Substitutions in an antibody Fv against an L,D-TPase catalytic domain-containing protein

Target, from unclassified Gammaproteobacteria: MDEVADYGNYSDLPRQITSPGERIFIFSPRLLRWAAYDAQGYQVASGKANGGADFCEELGRPCHTPSGSFRIHAKKGADCISNTFPLPNGGALMPYCMFFQGGFAIHGSPFISNDNTSHGCIRVYTDAAQWLHRYFLQTGTKVIVLPY

Starting Fv: VH: QVQLTESGPGLVAPSQSLSITCTVSGFSLTFNEVHWVRQPPGKGLEWLVVINFDDKTDYNSALKSRLSISKDNSKSQVFLKMNSLQTDDTAMYYCARSLTLKYWGQGTTLTVSS VL: DIELTQSPATLSVTPGDSVSLSCRASQSIAGMLHWYQQKSHESPRLLIKYAITLTSGIPSRFSGSGSGTDFTLSINSVETEDFGMYFCQQDYDEETTFGGGTKLEIK

Structure prediction before any mutation:
Amino acid sequence: MDEVADYGNYSDLPRQITSPGERIFIFSPRLLRWAAYDAQGYQVASGKANGGADFCEELGRPCHTPSGSFRIHAKKGADCISNTFPLPNGGALMPYCMFFQGGFAIHGSPFISNDNTSHGCIRVYTDAAQWLHRYFLQTGTKVIVLPY
Amino acid sequence: QVQLTESGPGLVAPSQSLSITCTVSGFSLTFNEVHWVRQPPGKGLEWLVVINFDDKTDYNSALKSRLSISKDNSKSQVFLKMNSLQTDDTAMYYCARSLTLKYWGQGTTLTVSS
Amino acid sequence: DIELTQSPATLSVTPGDSVSLSCRASQSIAGMLHWYQQKSHESPRLLIKYAITLTSGIPSRFSGSGSGTDFTLSINSVETEDFGMYFCQQDYDEETTFGGGTKLEIK
Repeated sequence: MDEVADYGNYSDLPRQITSPGERIFIFSPRLLRWAAYDAQGYQVASGKANGGADFCEELGRPCHTPSGSFRIHAKKGADCISNTFPLPNGGALMPYCMFFQGGFAIHGSPFISNDNTSHGCIRVYTDAAQWLHRYFLQTGTKVIVLPY
Repeated sequence: QVQLTESGPGLVAPSQSLSITCTVSGFSLTFNEVHWVRQPPGKGLEWLVVINFDDKTDYNSALKSRLSISKDNSKSQVFLKMNSLQTDDTAMYYCARSLTLKYWGQGTTLTVSS
Repeated sequence: DIELTQSPATLSVTPGDSVSLSCRASQSIAGMLHWYQQKSHESPRLLIKYAITLTSGIPSRFSGSGSGTDFTLSINSVETEDFGMYFCQQDYDEETTFGGGTKLEIK
């Protein structure tokens, strides 16, 4: 099974949306897809993603990625590490982490399962995270997380 | 399927300017970045420049003063220009797609000689 | 600014041997290192990305390891089609650089 994929033109999300003059990143936990849209509403990149699980055994509770509209408020580089996971001291690698709501971030992963299995972060392939970090997601960029 | 094809003048005199074209197919320049990389004969690889979908660019700092990159989305073409050519600019010039440089053209040879 | 040093410059081996190629970075690059194979008169071919991740279509005899400054490409049981040049590339900074290469040649 090929676990390494380029970001590209995955078309499970719309090729065009109505977007009034700003870049938007959309994650669908139902489709297990992300898409980036330019200020005119055209999709410029997309790829495989997953989000938070229905239940996190480590936490003893659900850990869905928050649904709604958010904005990137902080970014860290290739050396980004979780302060929380694995419990209790953190240390899990989160390359190119891009925080959109409290401690929830979009970040790279070498492996993306075909189900929502994170503790709430949006995981994308590391090459996608690197591209998003360098070229697309800035502080203030809109992030939409669709419902489960 | 993704393809990249380089074309250029082949032979250029020193002090002249170079223009090399990368023609792409199987993807849109409105979606992805394109890189230029060169390789002098018998030597290693040297990254030159990238242009992204929104025309953001990053240059090899040692060569930045002599390089420019542009594209024409409607023609699916990316253009590399290099000024003040010298004999040590003789190399194979490749265009490549993706940050991990997964997709490469076959290259075009530039010889800088009197 | 980030230099990559590949060693050895040349490896002479017999098919069936197992080998390791070294790439050392002048500073930590976390895991942002890629490996390429280049055969004579061909374009480079991506083998390993982000230090450890095998690219689709690359044989499982290739593997990568390392983090920080020291990285290794391993080939388990070299085959005749494996002879050629091997390059590492760092992509930690926006200005990417390549190592000088290791030539894998038949003994």

The site comprises target helix residues T126, D127, Q130, W131, R134, Y135 and F136, strand residue V44, and loop residues D6, Y7, R23, Q43, A78, D79, Y96 and P110. Numbering is sequential along each chain and follows no antibody scheme. All structures and binding effects here are computed, with no experimental measurement behind them. Each round modifies the parent sequence, meaning the best design so far, and is compared with it.

Round 1, heavy-chain D54->S / light-chain D91->E, is predicted to be severely damaging. In the parent sequence, heavy-chain D54 forms a salt bridge with target R23, while light-chain D91 makes backbone hydrogen bonds to target Q130 and R134 and a further bond to Q130. Serine removes a charge, and glutamate lengthens a closely engaged side chain. The variant cannot be placed reliably on the target, so the cause is unresolved. Neither substitution is kept.

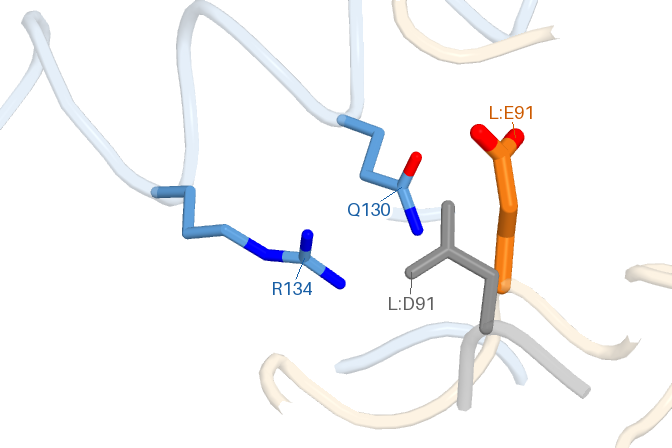
Light-chain D91->E near target Q130 and R134, with the old side chain gray, the new one orange and target residues blue. Throughout, dashed lines are the polar contacts of just the one model drawn; a bond that most other predictions lack is treated as absent in the text.

Round 2, light-chain M32->I / D91->N, is expected to enhance affinity. Isoleucine lies against target A78 and Y96 as methionine does, but is less flexible. Asparagine preserves the hydrogen bonds to target Q130 and R134 while shedding a charge. Elsewhere, heavy-chain K102 gains a salt bridge to target D2, and light-chain Y92 a backbone bond to target R134. Either substitution could be responsible, and both enter the parent sequence.

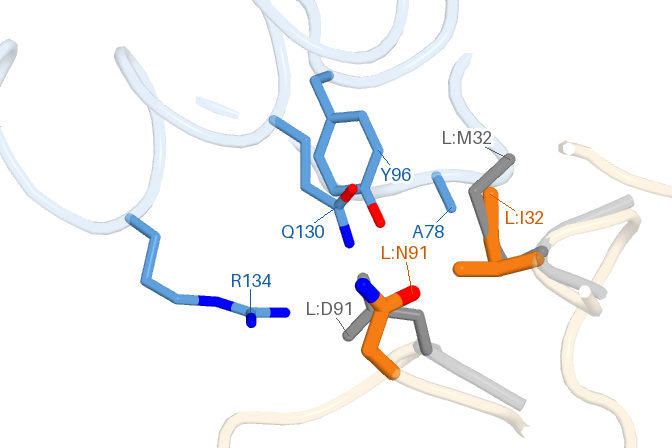
Light-chain M32->I / D91->N with target A78, Y96, Q130 and R134.

In round 3, light-chain Y50->R / N91->D is inferior by the score. Arginine forms a salt bridge with target D127, and aspartate forms one with target R134, but both positions lose their side-chain hydrogen bonds to target Q130. Heavy-chain E33 and L99 also lose their bonds to target Y7. The new charge pairs apparently fail to make up for these losses, and the parent sequence stands.

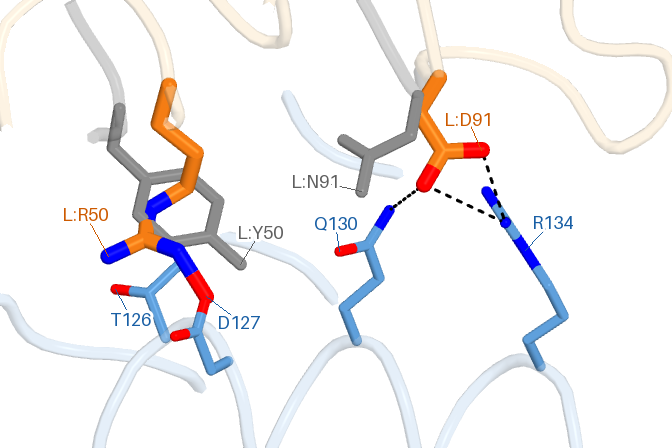
Light-chain Y50->R / N91->D beside target T126, D127, Q130 and R134.

Round 4 combines heavy-chain R97->F / L99->F with light-chain Y50->D and is predicted to bind far more weakly. Heavy-chain F97 only grazes target A5, where the arginine has no stable contact. Heavy-chain F99 touches more of the target helix than leucine does, but loses the backbone bond to target Y7, and the Fv shifts on the target. Light-chain D50 gives up the bond to target Q130 and puts a negative charge beside target D127. Repulsion and crowding are both plausible causes, and the set is dropped.

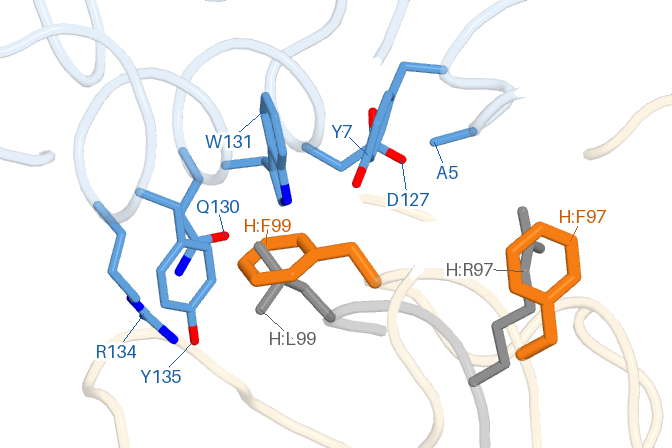
Heavy-chain R97->F / L99->F among target A5, Y7, D127, Q130, W131, R134 and Y135.

Light-chain Y50->W / Y92->R, in round 5, is far inferior by the score. Tryptophan reaches target Y96 and hydrogen-bonds to D127 in place of Q130, while light-chain I32 loses touch with target Y96. Arginine retains the backbone bond to target R134 but loses tyrosine's contact with target A78 and its bond to D79. A looser hold on that loop may contribute, and neither change is retained.

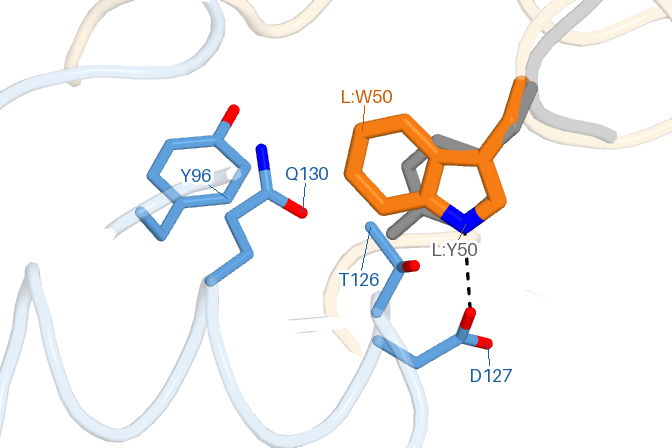
Light-chain Y50->W with target Y96, T126, D127 and Q130.

Round 6, heavy-chain N52->S / K56->R with light-chain A30->S, is predicted to be advantageous. Light-chain S30 exchanges alanine's contact with target A78 for a hydrogen bond to D79, a natural partner for a hydroxyl. Heavy-chain S52 still rests against target Y135, and heavy-chain E33 now engages target W131 and Y135 instead of Y7, perhaps because serine leaves more room. Heavy-chain R56 replaces a lysine that skims target R134 and Y135, and lies near the like charge of target R23, which is not obviously useful. All three are carried forward, their separate effects unknown.

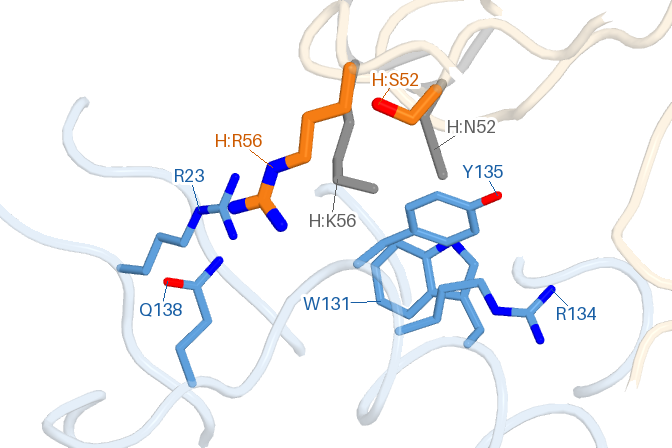
Heavy-chain N52->S / K56->R near target R23, W131, R134, Y135 and Q138.

In round 7, light-chain S30->A / N91->T is predicted to be tolerated, with no clear gain. Alanine trades the bond to target D79 for contact with A78. Threonine keeps the backbone bonds to target Q130 and R134 but lacks the side-chain bond to Q130. The lost bonds therefore seem dispensable in this combination. The parent sequence is unchanged.

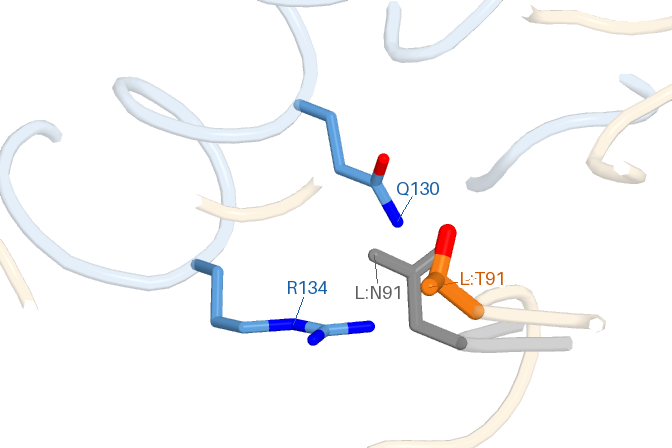
Light-chain N91->T beside target Q130 and R134.

Round 8, heavy-chain E33->F / R56->Q, is expected to reduce affinity. Phenylalanine touches target W131 but cannot accept a hydrogen bond from its indole as glutamate does, and heavy-chain positions 33 and 99 both lose contact with target Y135. Glutamine removes the like charge near target R23 while making only marginal contact. The losses probably outweigh any electrostatic relief, and the pair is discarded.

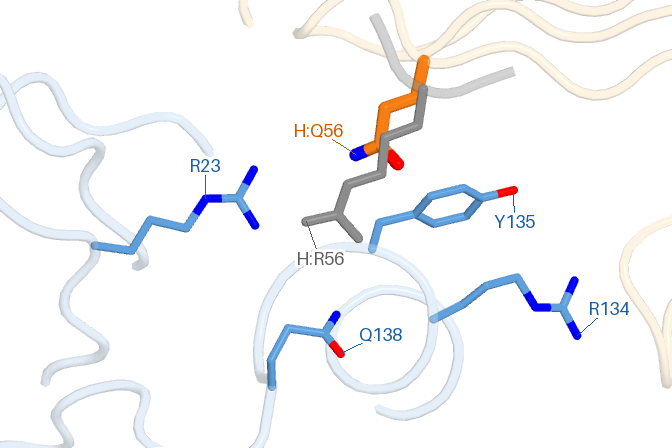
Heavy-chain R56->Q with target R23, R134, Y135 and Q138.

With light-chain S30->N / S56->F, the round 9 design is predicted to bind more weakly. Asparagine bonds to target D79 just as serine does. At light-chain position 56, a faint contact with target D2 gives way to no lasting contact. These small differences do not explain the result. Both serines stay.

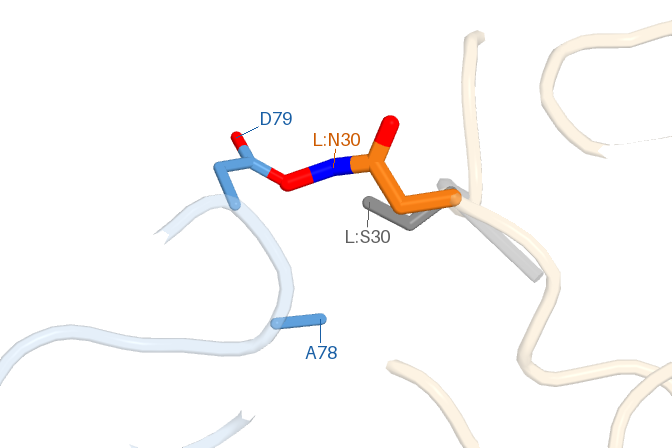
Light-chain S30->N next to target A78 and D79.

Round 10, heavy-chain F31->V / Y103->R, is about level by the score. Phenylalanine spans target N9, Q43 and V44, whereas valine holds only V44, suggesting that the large ring adds little. Heavy-chain position 103 has no consistent target contact with either side chain. The parent sequence is retained.

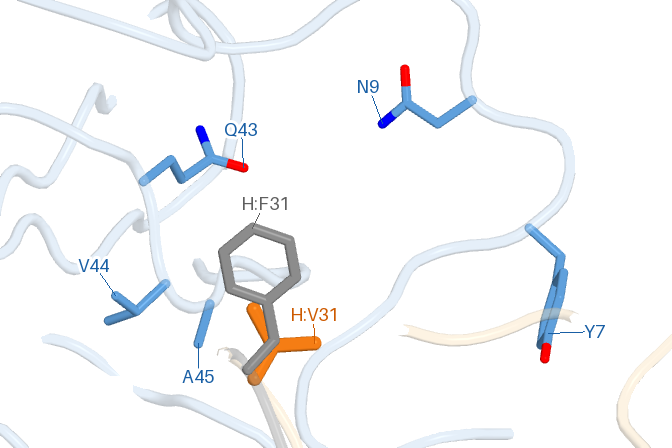
Heavy-chain F31->V with target Y7, N9, Q43, V44 and A45.

In round 11, heavy-chain F31->S / S98->D is predicted to bind more tightly. Serine replaces the ring's broad contact with a hydrogen bond to the backbone of target V44, and a small hydroxyl may suit the exposed backbone of this strand. Heavy-chain position 98 only brushes target Y7 before and after, and light-chain Y92 loses its backbone bond to target R134. The new bond is the most visible explanation, but the aspartate may also contribute. Both join the parent sequence.

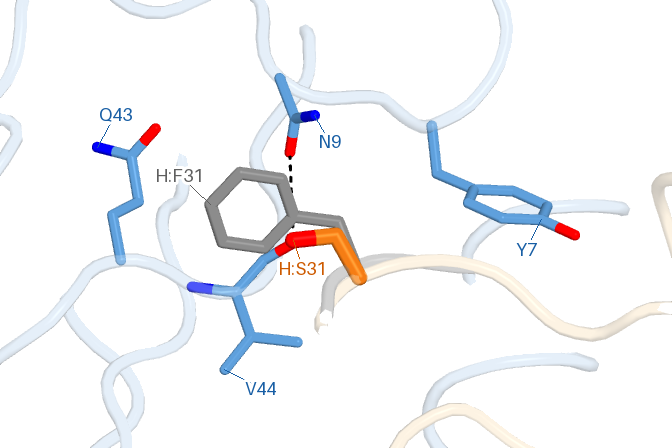
Heavy-chain F31->S with target Y7, N9, Q43 and V44.

Round 12, heavy-chain N32->H / light-chain T55->M, is predicted to be harmless but no improvement. Neither original residue engages the target steadily. Histidine just reaches target Y7, and methionine finds no partner. Light-chain Y92 recovers its backbone bond to target R134 without evident benefit, and the pair is not adopted.

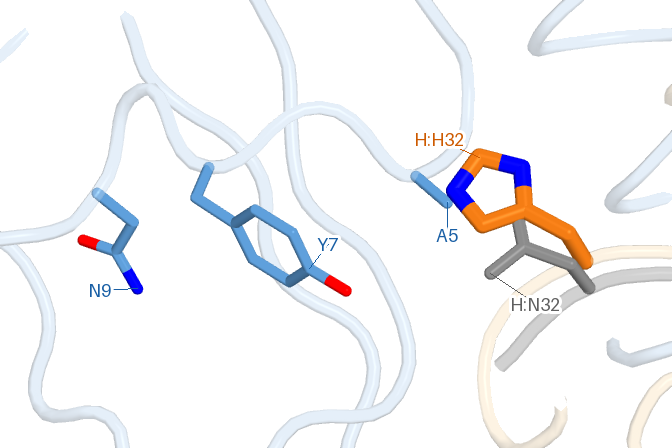
Heavy-chain N32->H near target A5, Y7 and N9.

Heavy-chain D98->N with light-chain N91->L / Y92->R, in round 13, is predicted to be harmful. Heavy-chain N98 turns a glancing contact with target Y7 into a hydrogen bond, and heavy-chain R97 gains a salt bridge to target D6. However, light-chain L91 keeps only the backbone bonds, and light-chain R92 loses tyrosine's hold on target A78 and D79. That loss echoes round 5 and suggests the tyrosine matters, though neither round isolates it. None of the three is kept.

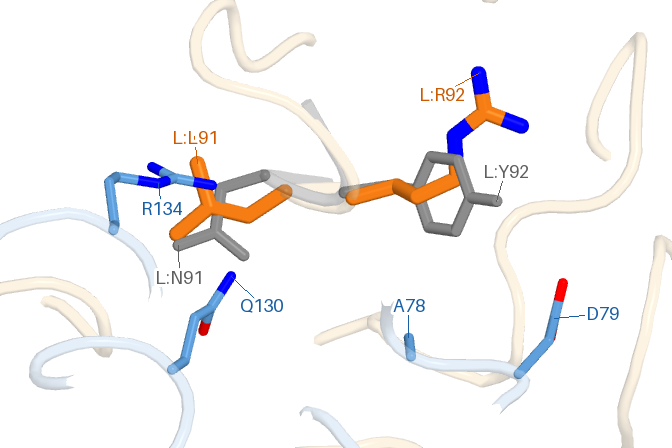
Light-chain N91->L / Y92->R with target A78, D79, Q130 and R134.

Round 14, light-chain S30->R / K49->R, is inferior by the score. Light-chain R30 replaces serine's hydrogen bond to target D79 with a salt bridge and touches A78, but light-chain Y92 loses its own bond to target D79, possibly through competition. Light-chain R49 preserves lysine's salt bridge to target D127 and adds contact with target V4. The parent sequence stays as it is.

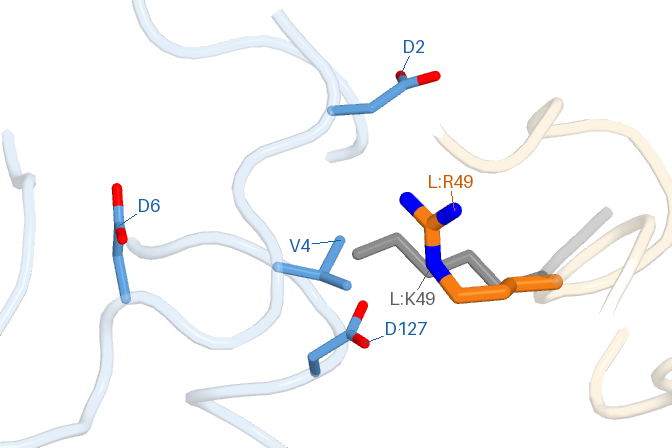
Light-chain K49->R among target D2, V4, D6 and D127.

Round 15, heavy-chain N32->H / T57->K with light-chain T55->M, is expected to leave affinity about the same. Histidine lightly touches target G8, and the other two positions have no stable contact before or after. Light-chain Y92 again regains its backbone bond to target R134. As in round 12, peripheral changes seem to matter little, and they are not carried forward.

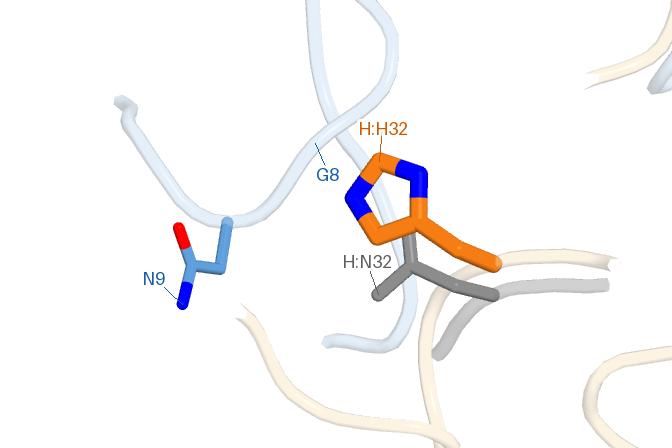
Heavy-chain N32->H beside target G8 and N9.

The best design is that of round 11, which is far superior to the starting Fv by the score and has a confidently predicted interface. It carries heavy-chain F31->S / N52->S / K56->R / S98->D and light-chain A30->S / M32->I / D91->N.

Final Fv: VH: QVQLTESGPGLVAPSQSLSITCTVSGFSLTSNEVHWVRQPPGKGLEWLVVISFDDRTDYNSALKSRLSISKDNSKSQVFLKMNSLQTDDTAMYYCARDLTLKYWGQGTTLTVSS VL: DIELTQSPATLSVTPGDSVSLSCRASQSISGILHWYQQKSHESPRLLIKYAITLTSGIPSRFSGSGSGTDFTLSINSVETEDFGMYFCQQNYDEETTFGGGTKLEIK

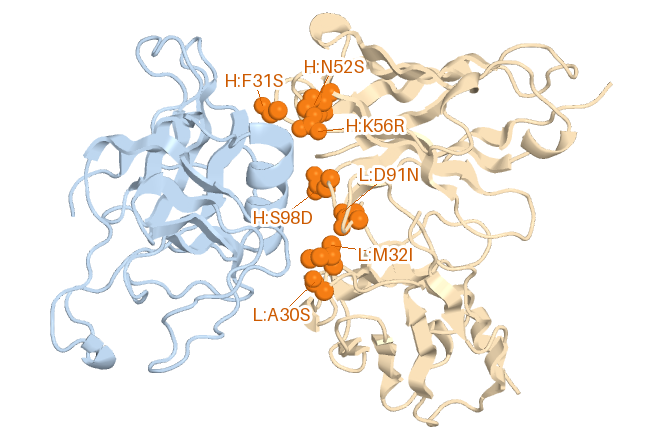
The whole final complex, with the target pale blue, the binder pale orange and side chains that differ from the start as orange spheres.

The predictions favor a binder that covers the target surface from T126 to Y135 with nonpolar contacts and well-placed hydrogen bonds. On the heavy chain, aromatic F53 and aliphatic L99 cover target W131 and Y135. Heavy-chain E33 accepts hydrogen bonds from target Y7 and W131, and acidic heavy-chain D54 pairs with target R23. Serines suit heavy-chain positions 31 and 52, beside target V44 and Y135 respectively, and heavy-chain R56 bonds to the backbone of target R134 in the final model.

On the light chain, the predictions favor tyrosines at 50 and 92, each combining ring contact with a hydrogen bond, to target Q130 and D79 respectively. They also favor a small hydroxyl at 30 for target D79, a hydrophobic side chain at 32 for target A78 and Y96, and lysine at 49 for target D127. Light-chain positions 91 and 93 make backbone bonds to target R134, with compact, neutral asparagine favored at 91 and threonine apparently tolerated.

Because the substitutions come in groups, the cautions are inferences. The predictions disfavor replacing either of those light-chain tyrosines, removing the acids at heavy-chain 33 and 54, placing an acid beside target D127, and adding bulk at heavy-chain 99 or light-chain 30. They also disfavor new salt bridges that come at the expense of existing hydrogen bonds.